Side-chain swaps in an antibody Fv directed at a DUF4168 domain-containing protein

The target is a DUF4168 domain-containing protein from the Bacteroidota/Chlorobiota group. Its sequence, which may represent a single domain, is: MLLLVAAVSVTVASAQSNPSASLAPAPQQPVTIKPKMKLADVKAVANFIQGVELRGTEVDAYLDTRKVLMDASEAATKASKKDEDVVSVEMRLDQAQNLFTLMQRGSLKGAEAEKWREIVQSLQDAVKAEQDKKK

The site is largely helical and combines exposed hydrophobic side chains with polar and charged ones. The binder is an antibody Fv with a heavy chain (HC) and a light chain (LC), and it starts as: VH: EVQLVQSGAEVKKPGASVKVSCKASGYTFTDFPIHWVRQAPGQGLEWIGGISPYYGSAIYRRKFQGRVTMTADTSTSTVYMELSSLRSEDTAVYYCARLLMLTFDYWGQGTLVTVSS VL: DVQVTQSPSSLSASVGDRVTITCRSSQSISEDQSSYLASWYLHKPGKAPQLLIYEASKRASGVPDRFSGSGSGTDFTLTISSLQPEDFATYYCMQFGGSQFTFGQGTKVEIK

Computed backbone of the complex, before any changes:
């Protein structure tokens, strides 16, 4: 979930930002999901979340979420996908939750409502499918 | 199974600090934020704040800014909430809860903190 | 700040009764977004709160069919179609808004 934070940056500097999980015994792997959406919608969502007002402590979560969308868009374009093509956007479960929160915080125009609902539903469906695998 | 297990009850004097722990199990700790909610005697539920274990960053309700600090230890899958400058009105049961898509789907058993002179 | 007001604050009811609890938010957001932001919890003394309803109307896993949620915009409703002995508890709605989580003041459902 995008944690809307006014956090102490000292906490962020804890050793747990180290990406090397090989030192920890039997660590649980980050869960990933692959919501599906049109390439045009990936681009539209990336633009929509730029309008969300952020506090400085929210910047890392926001940038990581936006990067997932931009990387998916670039990969699809390099694979000659068109705007109407459906693509899978691989993301961690926490990133999917951050995106959901950002979409709830943005100002929604009427013209965007159908696309917004489709994307939110795609996120919910992917998260639910993953949660249904875990008991 | 998802479980959130909290530390035991605390009795503190006014002006002291308390640190409550919440150990998560049954899921990937960094995938979900953990939030804190309290209930004072005869009162309703009150949200305090939450922390992302992935980023190590926290958000606090304005009323608690400056008195609360939340931290996460990914090596033990444990979140801590420290509340300082305790007052009698901080007497409450403190709950940790896991956040999923803006809802709290799993809760710890609660920790009674009593502040008395 | 967002305010969330429940009604009634308490009620007395018998096993088998239909109970309706309402939740009203002071925040102004689109109807399309509001239902995704509302949830309901059951709380008994000495126990942890329990999620009942998320996204205004969806039952959490393991929650009996007698619980239902509805509403959008600023007004949301929890309905218990036929009270059971284990349903005597305090019920809370919660909404996300203003980058915060806000609980209603609670509705205590007591045995008559």
């Amino acid at each position: 979930m995008l944690l809307l934070v006014a956090a102490v940056s000292v906490t962020v500097a804890s050793a747990q930002s180290n990406p090397s999980a090989s030192l920890a015994p039997a660590p649980q792997q980050p869960v990933t999901i692959k919501p599906k959406m049109k390439l045009a919608d990936v681009k539209a969502v990336a633009n929509f979340i730029q309008g969300v007002e952020l506090r400085g402590t929210e910047v890392d979560a926001y940038l990581d979420t936006r990067k997932v969308l931009m990387d998916a868009s670039e990969a699809a374009t390099k694979a000659s996908k068109k705007d109407e093509d459906v693509v899978s956007v691989e993301m961690r479960l926490d990133q999917a939750q951050n995106l959901f929160t950002l979409m709830q915080r943005g100002s929604l125009k009427g013209a965007e409502a159908e696309k917004w609902r489709e994307i939110v539903q795609s996120l919910q469906d992917a998260v639910k499918a993953e949660q249904d695998k875990k008991k | 199974e998802v479980q959130l297990v909290q530390s035991g009850a605390e009795v503190k004097k006014p002006g002291a600090s308390v640190k409550v722990s919440c150990k998560a199990s049954g899921y990937t700790f960094t995938d979900f934020p953990i939030h804190w909610v309290r209930q004072a005697p005869g009162q309703g539920l009150e949200w305090i704040g939450g922390i992302s274990p992935y980023y190590g960053s926290a958000i606090y309700r304005r009323k608690f800014q400056g008195r609360v600090t939340m931290t996460a230890d990914t090596s033990t899958s444990t979140v801590y909430m420290e509340l300082s400058s305790l007052r009698s009105e901080d007497t409450a049961v403190y709950y940790c809860a896991r956040l999923l898509m803006l809802t709290f789907d799993y809760w710890g058993q609660g920790t009674l903190v009593t502040v008395s002179s | 700040d967002v305010q969330v007001t429940q009604s009634p604050s308490s009620l007395s009811a018998s096993v088998g009764d239909r109970v309706t609890i309402t939740c009203r938010s002071s925040q102004s957001i689109s109807e399309d977004q509001s239902s995704y932001l509302a949830s309901w919890y059951l709380h008994k003394p000495g126990k942890a709160p329990q999620l009942l309803i998320y996204e205004a109307s969806k039952r959490a896993s393991g929650v009996p069919d007698r619980f239902s949620g509805s509403g959008s915009g600023t007004d949301f409703t929890l309905t218990i179609s036929s009270l059971q002995p284990e349903d005597f508890a305090t019920y809370y709605c919660m909404q996300f808004g203003g980058s915060q989580f806000t609980f209603g003041q609670g509705t205590k459902v007591e045995i008559k």

All structures and binding outcomes described here are computed predictions, not measurements. Numbering is sequential along each chain, and binder residues are marked HC or LC. Each trial applies one or more swaps to the incumbent, the best design so far, and is judged against it.

1. With HC L100I + M101F, the binder likely ranks far below the incumbent. HC L100 only grazes the target, as does its replacement. HC M101 lies against target Q97, F100, Q124 and V127, and its backbone hydrogen-bonds to Q97. Phenylalanine keeps these partners, but the binder shifts and LC Q33 loses its hydrogen bond to the backbone of target G106. A rigid ring may fit less well than flexible methionine, although the two swaps cannot be separated.

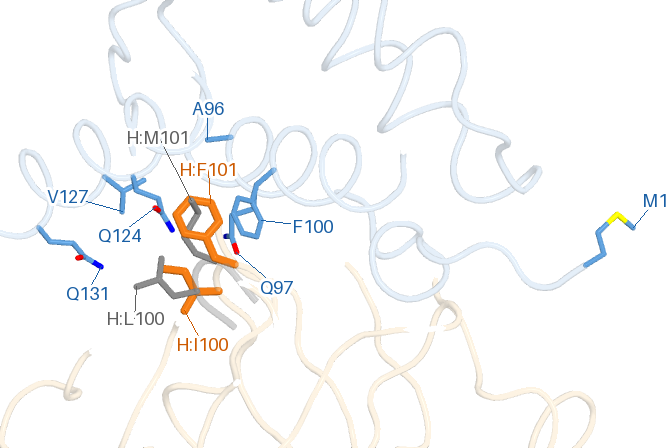
HC L100I + M101F near target Q97, F100, Q124 and V127, with old side chains in gray, new ones in orange and target residues in blue. Here and below, any dashes link polar atoms that lie close in one sampled model; a bond that most other predictions lack is treated as absent in the text.

2. Against the target, the HC Y27A + H35Q variant is predicted to perform far worse than the incumbent. HC Y27 only brushes target Q28, and HC H35 has no consistent partner, yet the variant cannot be placed reliably. The contacts do not explain this, though either residue might support the shape of the binding loops.

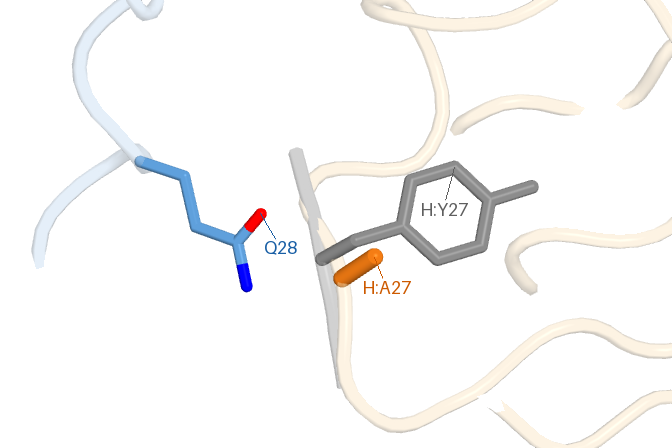
HC Y27A beside target Q28.

3. The modelled interface for LC Y36F + F96Y is likely better than that of the incumbent, and both swaps are carried forward. Without its hydroxyl, LC 36 still covers target F100, W116 and V120. LC 96 keeps target T101 and exchanges L4 for R105, while LC Q33 loses two hydrogen bonds to the target backbone. A hydroxyl plausibly suits the polar patch better than the hydrophobic one, but the gain belongs to the pair.

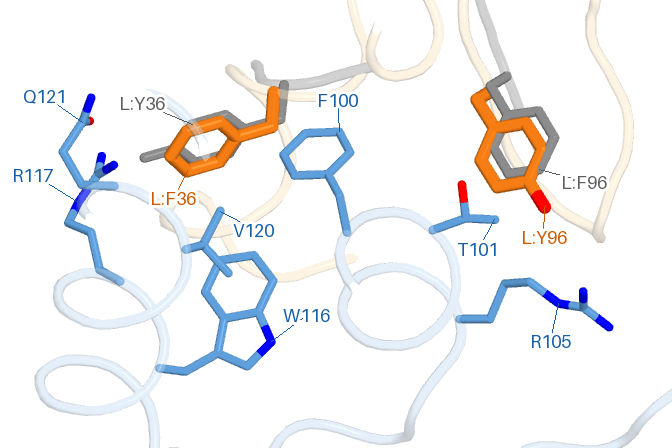
LC Y36F + F96Y with target F100, T101, R105, W116 and V120.

4. The main point about HC Y55D + LC F36M is that it greatly weakens the predicted interaction. In the incumbent, HC Y55 rests on target D60, A61 and D64 and hydrogen-bonds to D64 and R92, while LC F36 covers the hydrophobic patch. The variant has no dependable binding mode. Repulsion between the new aspartate and the two target aspartates is a reasonable inference, though the methionine may contribute.

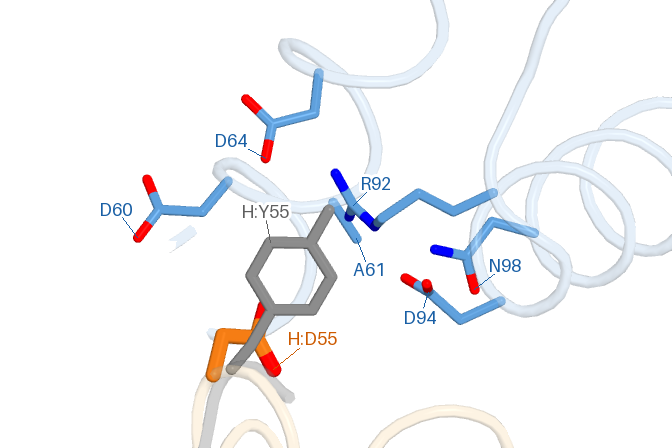
HC Y55D, overlaid on the earlier design's pose, near target D60, A61, D64 and R92.

5. In the calculations, HC T30K + Y55L appears to compromise binding severely. HC T30 makes only marginal contact with target D94, whereas HC Y55 offers a ring and a hydroxyl, both of which leucine lacks. Their loss is the more obvious suspect, but the variant's placement is uncertain and the lysine is not tested alone.

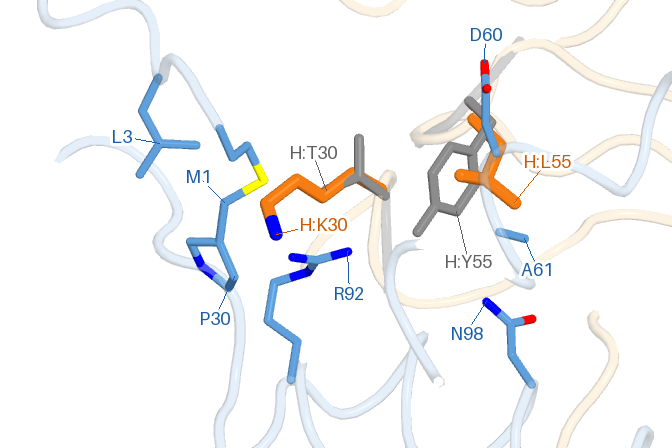
HC T30K + Y55L, overlaid on the earlier design's pose, with target P30, D60, A61 and R92.

6. With HC D31L + LC S61E, the binder is expected to rank far below the incumbent. HC D31 sits near the like charge of target D94, but it also touches target V31 and hydrogen-bonds to its backbone. Leucine gives up V31 and lies against target L93 and D94, while LC E61 turns a faint contact with target K135 into a salt bridge. The binder moves, and HC Y55 loses its bond to target R92. Two seemingly favorable charge changes thus fail to yield a better design.

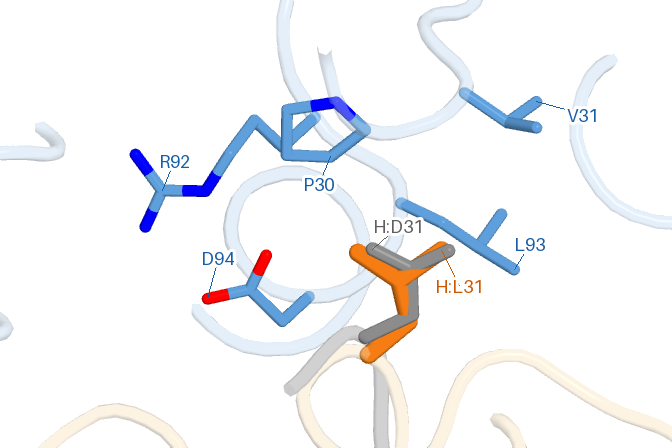
HC D31L among target V31, R92, L93 and D94.

7. The LC Y96V variant is predicted to perform worse against the target than the incumbent. Tyrosine lies against target T101 and R105, whereas valine holds no lasting contact. The hydrogen bond from LC S99 to target R105 also disappears, as does the contact of HC I59 with target R55. Valine is probably too short to reach this surface.

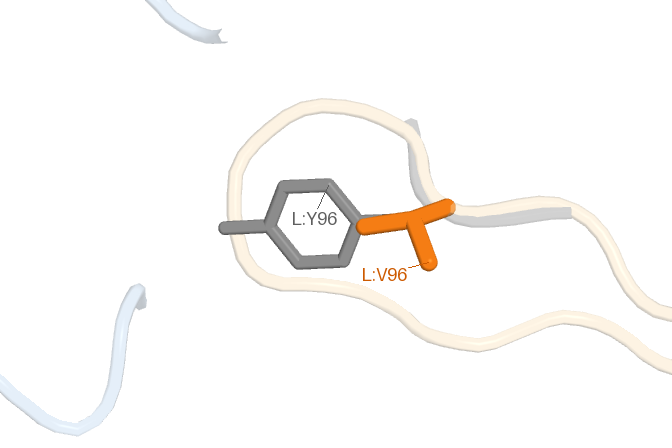
LC Y96V, with the old binder overlaid on the new pose and no target residue close enough to draw.

8. The computed interface for HC Y27N is likely worse than that of the incumbent. A glancing contact with target Q28 gives way to an equally faint one with target K134. So small a change does not account for the result, and the ring may instead help to organize the first HC loop.

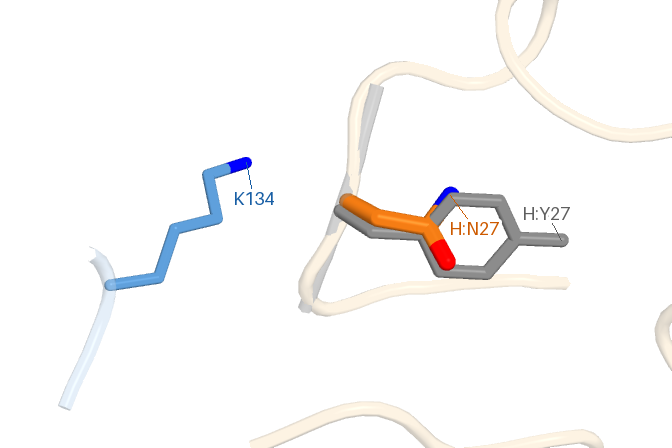
HC Y27N near target K134, with the old binder overlaid on the new pose.

9. The main point about HC D31S is that it strengthens the predicted interaction, and it joins the incumbent. Serine retains the contact with target L93 and the backbone hydrogen bond to target Q97, but lets go of target V31. HC T28 now meets V31, and LC Q33 regains its bond to the backbone of target M103. Relief of repulsion from target D94 is a likely cause. Leucine also removes the charge in trial 6, so small size or polarity may matter too, although the second swap there clouds the comparison.

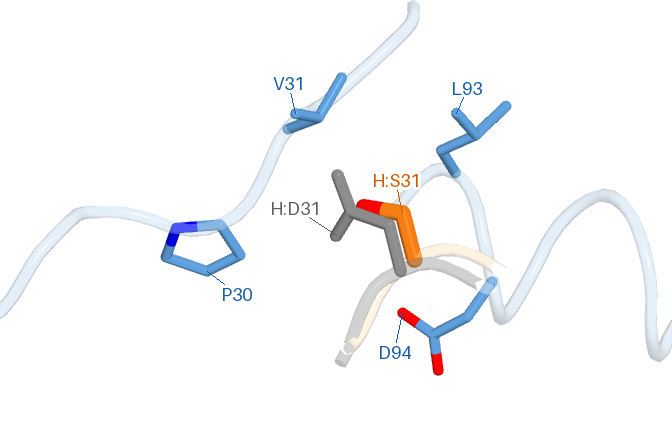
HC D31S with target P30, V31, L93 and D94.

10. As modelled, HC P33Y + LC F36L appears to boost binding, and both swaps are retained. HC P33 scarcely reaches target Q97, whereas tyrosine hydrogen-bonds to target N98. LC F36 by now rests only on target W116, while leucine engages F100, Q104, W116 and V120. Elsewhere, HC F32 gains target Q97, LC D32 gains target W116 and the HC Y60 backbone bonds to target R55, though HC Y54 loses target D94. The new polar bond, the broader hydrophobic fit or both may be responsible.

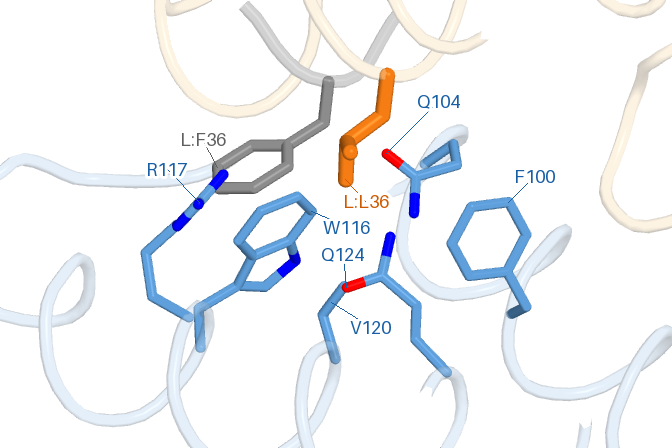
LC F36L with target F100, Q104, W116 and V120.

11. With HC S31R + F32W, the binder likely ranks far below the incumbent. Both original residues lie against target L93, and HC F32 also meets target Q97 and Q131. No trustworthy arrangement emerges for the variant. Enlarging two neighboring side chains may overcrowd this surface, though either swap could dominate.

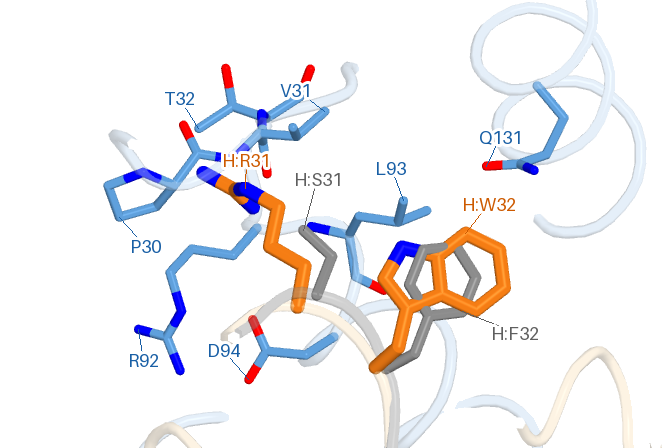
HC S31R + F32W, overlaid on the earlier design's pose, near target V31, L93, D94 and Q131.

12. Against the target, the HC F32G variant is computed to perform far worse than the incumbent. Of the ring's contacts with target L93, Q97 and Q131, only a trace at Q97 survives. The binder shifts, and a new contact between HC S31 and target V31 does not compensate. Lost packing is the simplest explanation, and glycine may also loosen the loop.

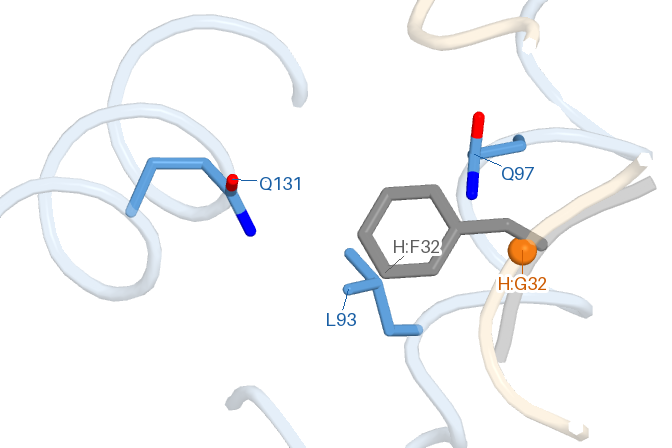
HC F32G with target L93, Q97 and Q131.

13. The modelled interface for HC Y55K + L100V is likely far worse than that of the incumbent. Lysine might seem to complement target D60 and D64, but it lacks the tyrosine ring and would bring a positive charge near target R92. HC L100 only skims target Q97 and V127. The variant cannot be positioned with confidence, and neither swap can be blamed alone.

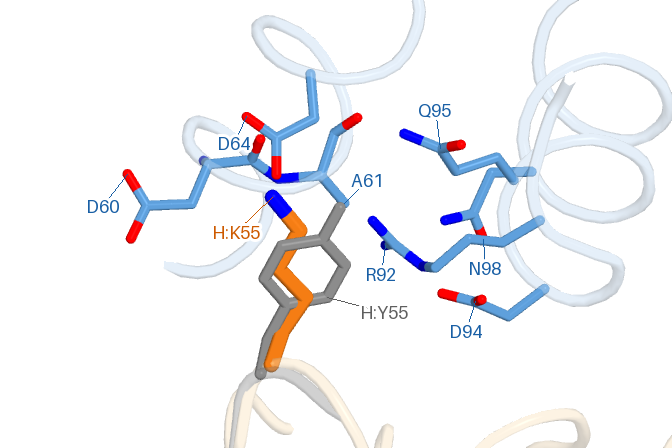
HC Y55K, overlaid on the earlier design's pose, near target D60, D64 and R92.

14. The main point about HC Y55F is that it is expected to weaken the interaction greatly. The swap removes only the hydroxyl that bonds to target D64 and R92, yet no reliable binding mode remains. A ring over target D60 and A61 thus seems insufficient without those bonds, a reading consistent with the aspartate, leucine and lysine variants.

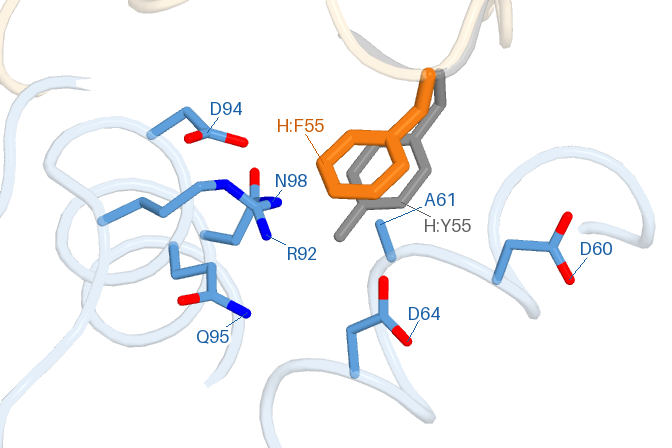
HC Y55F, overlaid on the earlier design's pose, with target D60, A61, D64 and R92.

15. In the calculations, HC Y27N, now applied to the updated incumbent, appears to compromise binding. Both side chains merely graze target Q28, but HC F32 loses target Q97 and LC D32 loses target W116. The agreement with trial 8 supports an indirect, structural role for this tyrosine.

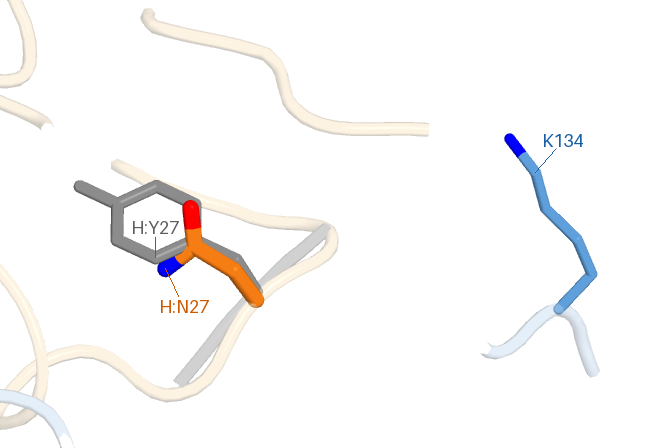
HC Y27N with target K134.

The best design overall is that of trial 10, which differs from the start by HC D31S + P33Y and LC Y36L + F96Y. It ranks far above the start in predicted binding, and its interface is modelled with confidence. Its sequence is: VH: EVQLVQSGAEVKKPGASVKVSCKASGYTFTSFYIHWVRQAPGQGLEWIGGISPYYGSAIYRRKFQGRVTMTADTSTSTVYMELSSLRSEDTAVYYCARLLMLTFDYWGQGTLVTVSS VL: DVQVTQSPSSLSASVGDRVTITCRSSQSISEDQSSLLASWYLHKPGKAPQLLIYEASKRASGVPDRFSGSGSGTDFTLTISSLQPEDFATYYCMQYGGSQFTFGQGTKVEIK

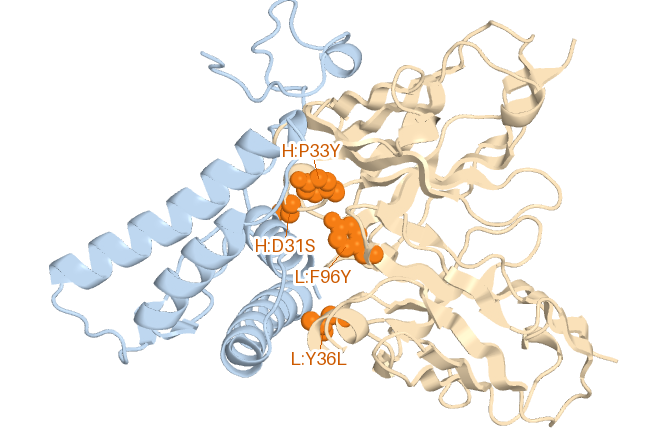
The whole final complex, with the target in pale blue, the binder in pale orange and side chains that differ from the start as orange spheres.

On the heavy chain, the predictions favor tyrosine at HC 55, with its hydroxyl bridging target D64 and R92, and phenylalanine at HC 32 against target L93, Q97 and Q131. They prefer a small, neutral serine at HC 31 near target D94, and tyrosine at HC 27 despite its sparse contacts. Tyrosine at HC 33, bonded to target N98, and methionine at HC 101 also belong to the favored design, although their evidence comes from paired swaps.

On the light chain, they favor an aromatic residue at LC 96 that reaches target T101 and R105 and, again from paired swaps, a nonpolar residue such as leucine at LC 36 over target F100, W116 and V120. LC Q33, never varied, adds hydrogen bonds to the target backbone. The predictions argue against replacing HC Y55, shrinking the aromatic residues at HC 27, HC 32 or LC 96, and adding bulk at HC 31 and 32 together.